# Tuning a minibinder against pyridoxine 5'-phosphate synthase

The target is pyridoxine 5'-phosphate synthase from Anaplasma marginale, an enzyme of vitamin B6 biosynthesis. The site is a mostly helical surface with adjoining loops, and the binder is a helical miniprotein of 66 residues.

Target sequence: MQLGVNVDHVATLRNLRSTAYPDVVRIASKAVECGADFITVHLREDRRHIRDGDVFALKKHLAVPLNLEMAATREMLEIAKKVAPRYVCLVPEKREEITTESGVDAKGMFEILAPVVSDLRQSGIGVTLFIEPEKEQVDYAKKLCADKVELHVGAYCLSKSQGELERIANAAAYSHEQGMECHAGHGIDYGTAATIATIRHVSALNVGHFLICESLLHGVGSAVRNMKKIILEQRHNA

Starting binder: MEYTHTPEQERLIERFRQLLRDSGFSEAQIERLISVLRRVPDPKAQVRKMLGEFYPDAAVDAFLAQ

Structure prediction before any mutation:
């Protein structure tokens, strides 16, 4: 199982003081050294944390794939084509949100998403849709020709209910049946990572805010190594 | 075990809380970080440790000197 580290919150910390610190590329590089298999950043329309320069610098300097989260807009599409990240993850975006609170509605936004997915794929960029763990959303991600889905696991991470876990497991199995790679993200901590890592067909976790918070407590290296260890131990036992 | 802190130490803790809030940490994340400060005799030293990997010493010094 792979580990994606979202470093958006590093850019939030930097922007507070309008300074060069913390350095997003340096922190991302440390995460990679300590076990991150890919780095995720979300370039928002309002640039409230990650800025255009961060995305270009990460693409230039990282030894691992860059996963660019973005809204399905013309501006973001043109930026993605210039950056040429290994993957784009299409997410919904509302100006009032601090973080993404839900998955895209692949059915309701089909007509908006379809040309963006097509253009990205024609440009050689892999496409992930960030969706709720629902069969219908997986169906529409397949109809959109996405390469991957990332299941929004926030409801499970909040409640820890068996029912929410079963929704994730069922959507992951269905994504596999449809020939799409399946990731999980949003709200993951050490405990929920351990549980989600037992789900067959979830091939990667994306973890952001929790790891940056842990990095303040224990250092970036310790936080990332511990998460990677948990993920690997659960896969060997699953 | 929580320590009783001086008024100056309490002001530092509140500045750090506000830094975290302005940085977009959730209230749960803030409370977790602040709870660590409550459990140490020298919250200034702990804040320096937390910020040190992210910021150069001069920037941490400036924050702590407020």
């Amino acid at each position: 199982m792979q580990l994606g580290v979202n470093v958006d919150h590093v850019a939030t910390l930097r922007n507070l003081r309008s300074t060069a610190y913390p350095d997003v590329v340096r922190i991302a590089s440390k995460a990679v050294e300590c076990g991150a298999d890919f780095i995720t950043v979300h370039l928002r329309e309002d640039r409230r944390h990650i800025r255009d320069g961060d995305v270009f610098a990460l693409k230039k300097h990282l030894a691992v794939p860059l996963n660019l989260e973005m809204a399905a807009t013309r501006e973001m599409l043109e930026i993605a084509k210039k950056v040429a990240p290994r993957y784009v993850c299409l997410v919904p975006e509302k100006r009032e949100e601090i973080t993404t609170e839900s998955g895209v509605d692949a059915k309701g936004m089909f007509e908006i998403l379809a040309p963006v997915v097509s253009d990205l794929r024609q440009s050689g960029i892999g496409v992930t849709l960030f969706i709720e763990p629902e069969k219908e959303q997986v169906d529409y991600a397949k109809k959109l020709c996405a390469d991957k889905v990332e299941l929004h696991v926030g409801a499970y991470c909040l409640s820890k209910s068996q029912g929410e876990l079963e929704r994730i497991a069922n959507a992951a199995a269905y994504s596999h049946e449809q020939g799409m790679e399946c990731h999980a993200g949003h709200g993951i901590d050490y405990g929920t990572a351990a549980t989600i890592a037992t789900i067959r067909h979830v091939s990667a976790l994306n973890v952001g805010h929790f790891l940056i918070c842990e990095s303040l407590l224990h250092g970036v290296g310790s936080a990332v190594r511990n998460m990677k260890k948990i993920i690997l131990e659960q896969r060997h036992n699953a | 075990m929580e320590y009783t802190h001086t008024p100056e130490q309490e002001r530092l803790i509140e500045r750090f809380r506000q830094l975290l809030r302005d940085s977009g940490f959730s209230e749960a994340q803030i409370e977790r970080l602040i709870s660590v400060l409550r459990r140490v005799p020298d919250p200034k030293a702990q804040v320096r440790k937390m910020l040190g990997e992210f910021y150069p010493d001069a920037a941490v010094d400036a924050f702590l000197a407020q």

One side of the site includes target His9, Leu13, Leu16, Tyr21 and Pro22, and the other runs from His209 to Val220. All structures and outcomes here are computed, so every change in binding is a prediction rather than a measurement. Each trial alters the best design so far, called the template, and is compared with it.

## 1. Ser23 to Ala and Ala28 to Arg

Binder Ser23, in helix 1, makes a backbone hydrogen bond to target His9, while Ala28, in helix 2, has no lasting contact. Changing both is computed to be neutral, and the template stays. Ala23 only grazes target His9, Thr12, Leu13 and Leu16, and Arg28 finds no partner. Another small residue appears acceptable at position 23.

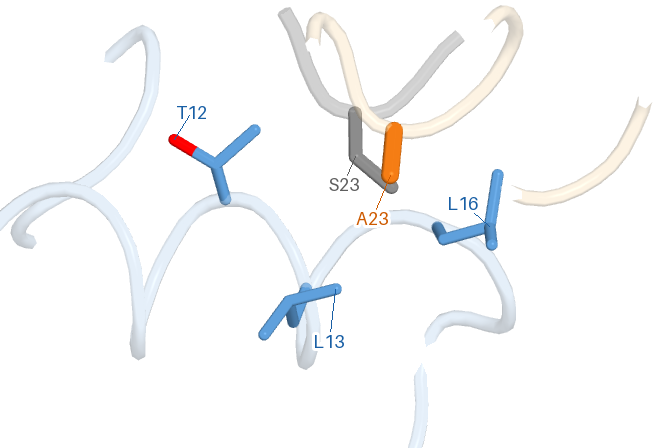
Ser23 to Ala, with the old side chain gray, the new one orange, and target Thr12, Leu13 and Leu16 blue. Throughout, dashed lines are the polar contacts of just the one model drawn; the text counts only contacts that most of the models share.

## 2. Gln46 to Arg

Gln46, in binder helix 3, has no consistent contact with the target. The substitution is predicted to be helpful and enters the template. Arg46 hydrogen bonds to the backbone of target Leu217. Its longer side chain probably reaches a carbonyl left exposed near the end of that helix.

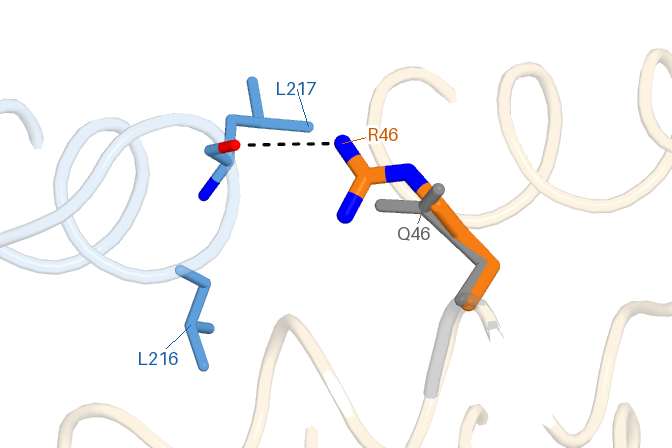
Gln46 to Arg, with target Leu216 and Leu217.

## 3. Asp22 to Glu

Binder Asp22, in helix 1, rests against target Leu16. Lengthening it is predicted to be harmless but brings no gain, so Asp stays. Glu22 meets the same leucine, which presumably has little reason to prefer one acid over another.

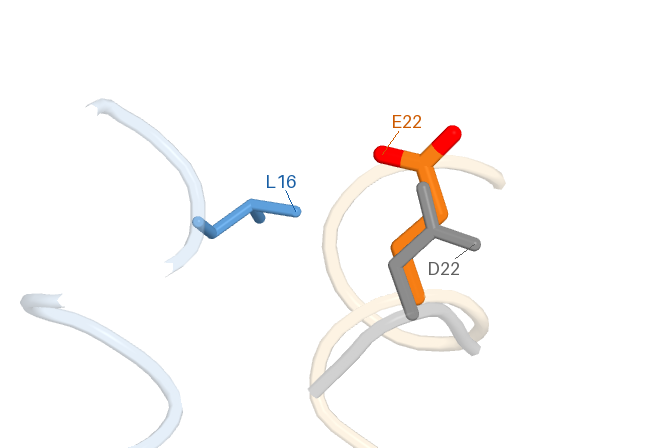
Asp22 to Glu, beside target Leu16.

## 4. Val36 to Tyr

Val36, in binder helix 2, touches target Leu217. Tyrosine is computed to be neutral and is not adopted. Tyr36 keeps that contact without finding another, suggesting that there is room for a ring but little use for it.

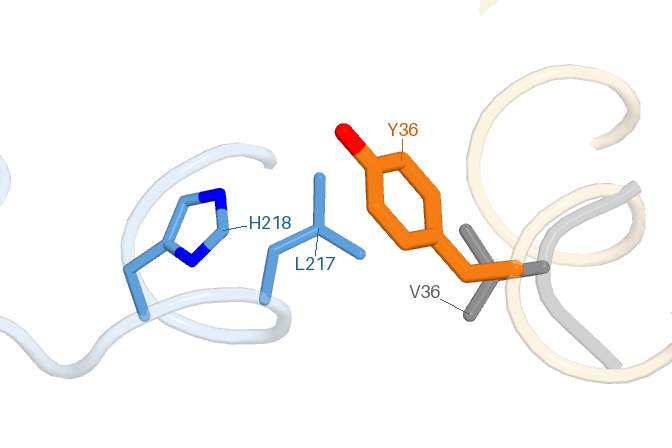
Val36 to Tyr, with target Leu217 and His218.

## 5. Pro56 to Trp

Pro56, in the loop after binder helix 3, lies against target Tyr21. The substitution is predicted to be very harmful, and proline stays. The variant cannot be placed reliably on the target, so its contacts are unknown. The loop may need proline's rigidity, or may lack space for tryptophan.

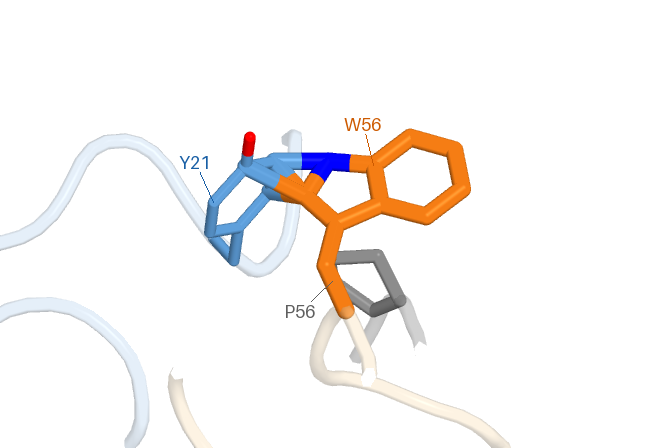
Pro56 to Trp, with target Tyr21.

## 6. Ala28 to Arg and Glu53 to Asp

Binder Ala28 has no regular target partner. Glu53, in helix 3, forms a salt bridge with target Lys30, touches Gly219 and Val220, and hydrogen bonds to the Val220 backbone. The pair is computed to be unfavorable and is dropped.

Asp53 still holds target Val220 and adds a backbone hydrogen bond to Arg26, but loses Lys30 and Gly219. Binder Arg28 remains unengaged. The acid's shorter reach is a plausible cause, though this trial cannot separate the substitutions.

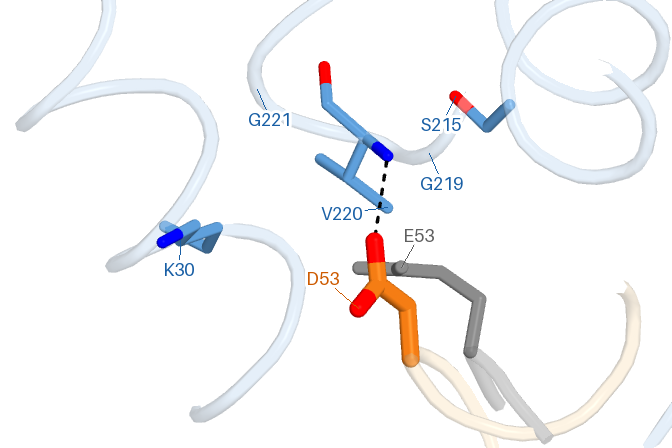
Glu53 to Asp, with target Lys30, Ser215, Gly219, Val220 and Gly221.

## 7. Tyr55 to Phe

Binder loop residue Tyr55 sits against target Tyr21 and Pro22 and hydrogen bonds to the Leu13 backbone. Removing its hydroxyl is predicted to be harmful, so tyrosine stays. Phe55 touches all three residues but cannot make the bond, suggesting that the ring's polar tip is useful here.

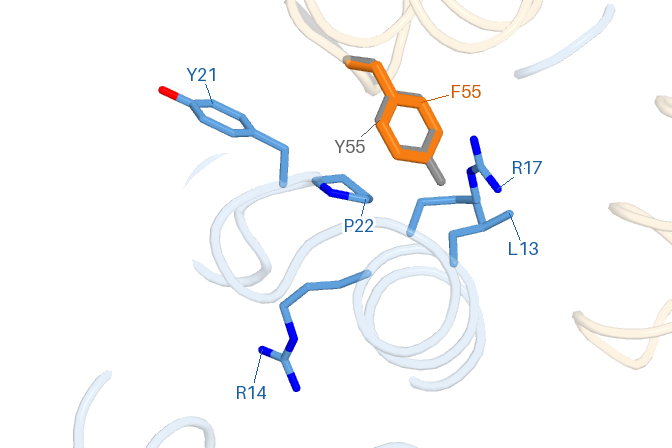
Tyr55 to Phe, with target Leu13, Arg14, Arg17, Tyr21 and Pro22.

## 8. Leu20 to Met and Asp22 to Ile

In binder helix 1, Leu20 just reaches target Leu216, and Asp22 contacts Leu16. Together the substitutions are computed to be slightly favorable, and both join the template. Met20 still only brushes Leu216, and Ile22 keeps the Leu16 contact. These similar contacts do not reveal which substitution helps.

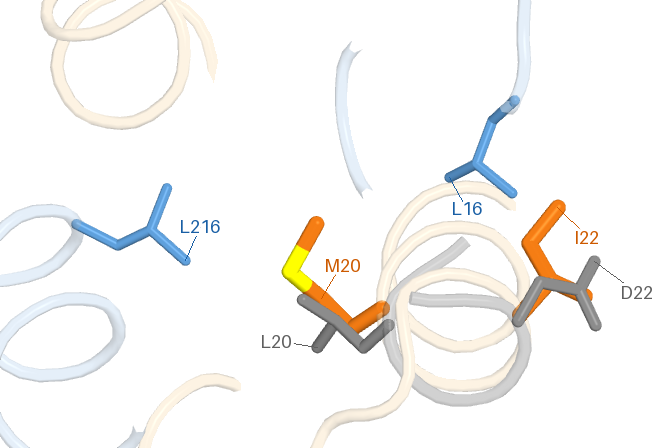
Leu20 to Met and Asp22 to Ile, with target Leu16 and Leu216.

## 9. Gln29 to Phe

Gln29, in binder helix 2, contacts target Cys213. Phenylalanine is predicted to be slightly helpful and is carried forward. Its ring spans target Cys213, Leu216 and Leu217, a nonpolar patch that should suit it. Losses elsewhere may limit the gain: binder Leu33 leaves Cys213, binder Val36 leaves Leu217, and binder Tyr55 loses its hydrogen bond.

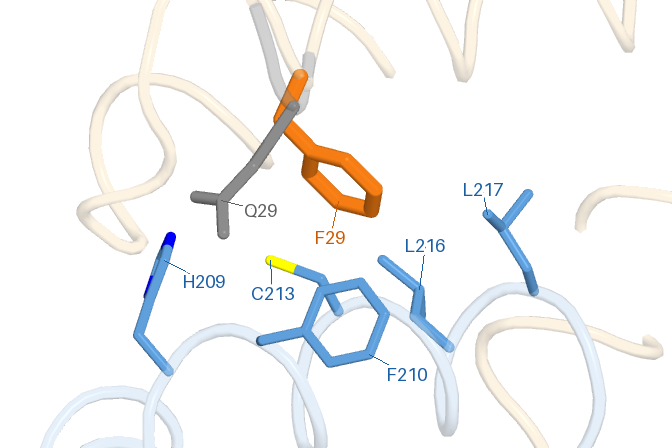
Gln29 to Phe, with target His209, Phe210, Cys213, Leu216 and Leu217.

## 10. Glu53 to Asp

In this template, binder Glu53 touches target Gly219 and bonds to the Val220 backbone. Shortening it, with no accompanying substitution, is computed to be unfavorable, and Glu stays. Asp53 keeps the bond and leans on Val220, but again loses Gly219. Glutamate's extra methylene probably lets it make the bond with a better fit.

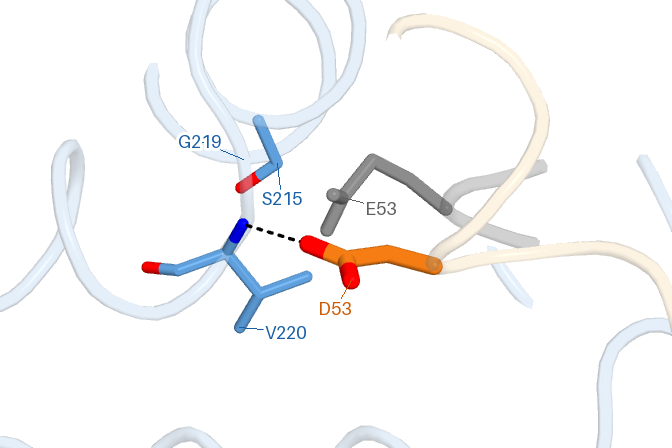
Glu53 to Asp, with target Ser215, Gly219 and Val220.

## 11. Ile22 to Glu and Phe29 to Gln

Binder Ile22 lightly touches target Leu16, while Phe29 covers Cys213, Leu216 and Leu217. The combination is predicted to be harmless, leaving the template unchanged. Glu22 contacts target Leu16 and forms a salt bridge with Arg17. Gln29 touches target Cys213 and hydrogen bonds to His209. These polar interactions may offset the loss of the ring.

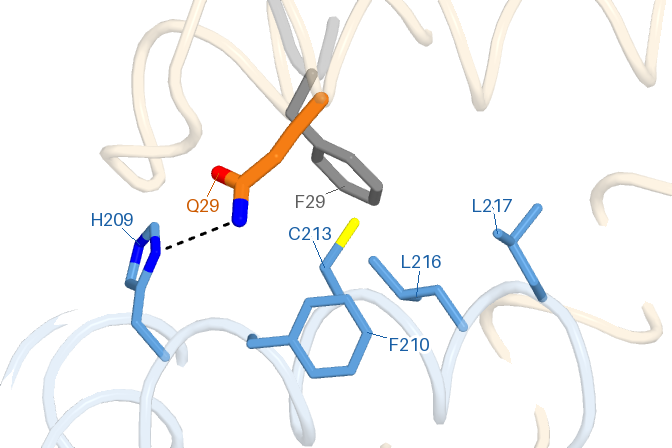
Phe29 to Gln, with target His209, Phe210, Cys213, Leu216 and Leu217.

## 12. Ser23 to Asn

Binder Ser23 skims target Thr12, Leu13 and Leu16. Asparagine is computed to be unfavorable and is discarded. Asn23 settles against Leu13, but binder Phe25 loses target His209 and binder Met50 loses target Leu216. The larger side chain may nudge the two surfaces out of register.

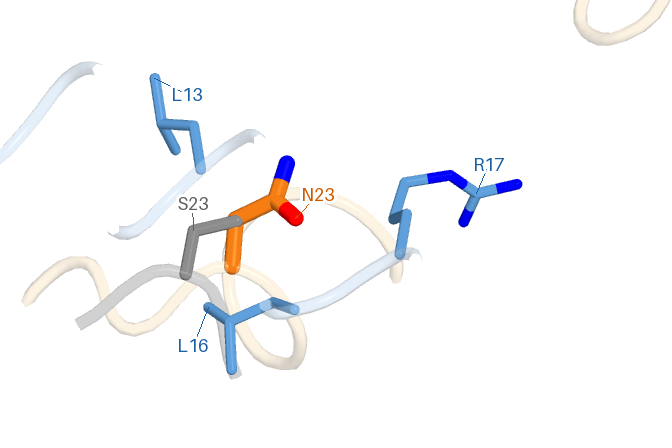
Ser23 to Asn, with target Leu13, Leu16 and Arg17.

## 13. Ser23 to Tyr and Arg32 to Glu

Binder Ser23 has the same light contacts, and Arg32, in helix 2, forms a salt bridge with target Glu214. Replacing both is predicted to be harmful, so neither substitution is kept. Tyr23 lies across target Leu13, Leu16 and Arg17, while binder Phe54 loses Leu13. Glu32 gives up the salt bridge and scarcely reaches target Leu217. Crowding, charge reversal or both could be responsible.

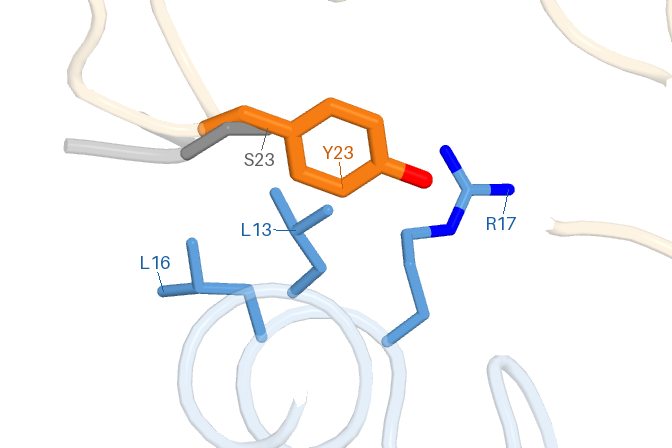
Ser23 to Tyr, with target Leu13, Leu16 and Arg17.

## 14. Tyr55 to Met

Binder Tyr55 now contacts target Tyr21 and Pro22 without its earlier hydrogen bond. The substitution is computed to be unfavorable, and the template holds. Met55 retains only Tyr21. A flexible chain probably matches these two target rings less well than a flat aromatic face does.

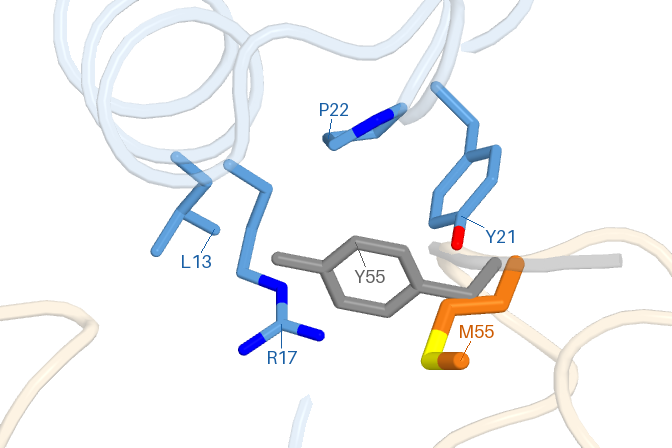
Tyr55 to Met, with target Leu13, Arg17, Tyr21 and Pro22.

## 15. Lys44 to Ala

Lys44, in binder helix 3, makes no persistent target contact. Alanine is predicted to be helpful and becomes part of the template. Ala44 does not engage the target either, so contacts cannot explain the gain. Alanine's preference for helices might steady the binder's fold.

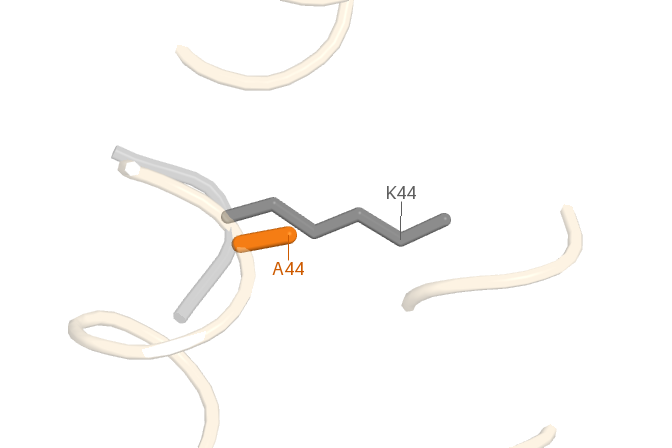
Lys44 to Ala, with no target residue near enough to draw.

## 16. Phe29 to Met

Binder Phe29 lies over target Cys213, Leu216 and Leu217. The change is computed to be neutral, and Phe stays. Met29 contacts target His209 and Cys213, giving up both leucines. This position seems able to trade one set of partners for another at little cost.

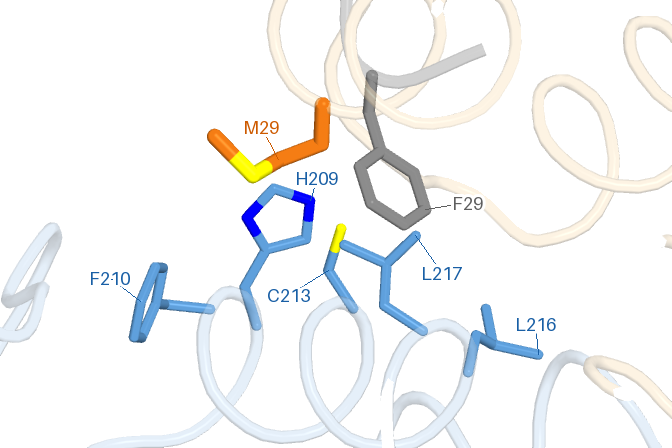
Phe29 to Met, with target His209, Phe210, Cys213, Leu216 and Leu217.

## 17. Met20 to Leu

Binder Met20 now sits against target Leu216. Restoring leucine is predicted to be very harmful, so methionine remains. Leu20 only grazes Leu216, binder Phe29 loses target Leu216 and Leu217, and the backbone bond from binder Ser23 moves from target His9 to Thr12.

Unbranched methionine may let its neighbors fit around Leu216. The penalty is much larger than the gain in trial 8, suggesting that later substitutions have come to depend on it.

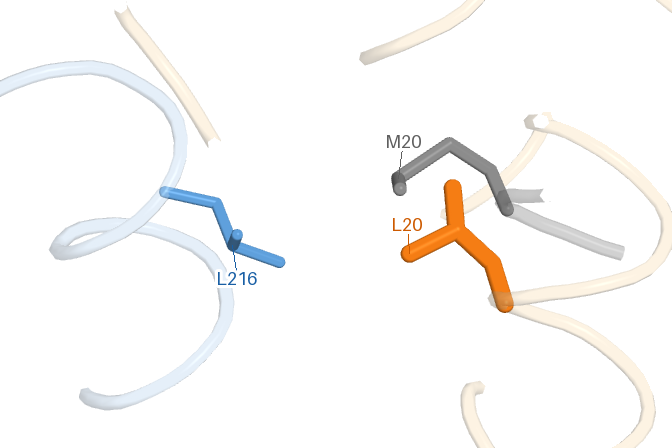
Met20 to Leu, beside target Leu216.

## The resulting design

The best design is the template from trial 15, which is predicted to bind far better than the start. It carries Leu20 to Met, Asp22 to Ile, Gln29 to Phe, Lys44 to Ala and Gln46 to Arg.

Final binder: MEYTHTPEQERLIERFRQLMRISGFSEAFIERLISVLRRVPDPAARVRKMLGEFYPDAAVDAFLAQ

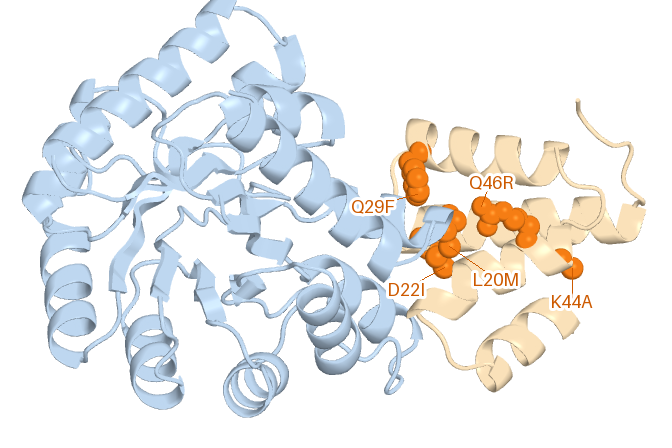
The final complex, with the target pale blue, the binder pale orange and the substituted side chains as orange spheres.

## What this target wants

The predictions favor a hydrophobic cluster around target Leu216, built from binder Met20, Phe25, Phe29, Leu33, Met50 and Phe54. Methionine is strongly preferred to leucine at position 20 in the final design. Phe25 and Phe54 bridge both sides of the site, though neither is tested by substitution.

Around this cluster, the predictions favor long polar side chains: binder Arg46 and Glu53 reach the target backbone at Leu217 and Val220. Binder Arg32 pairs with target Glu214, although its contribution is never isolated. Binder Tyr55 and Pro56 suit the target loop at Tyr21, position 23 does best when small, and alanine is preferred to lysine at position 44. Binder positions 22, 29 and 36 are more forgiving.

The changes to avoid, on these predictions, are returning leucine to position 20, enlarging Ser23, shortening Glu53, removing the hydroxyl or ring of Tyr55, and replacing Pro56 with tryptophan.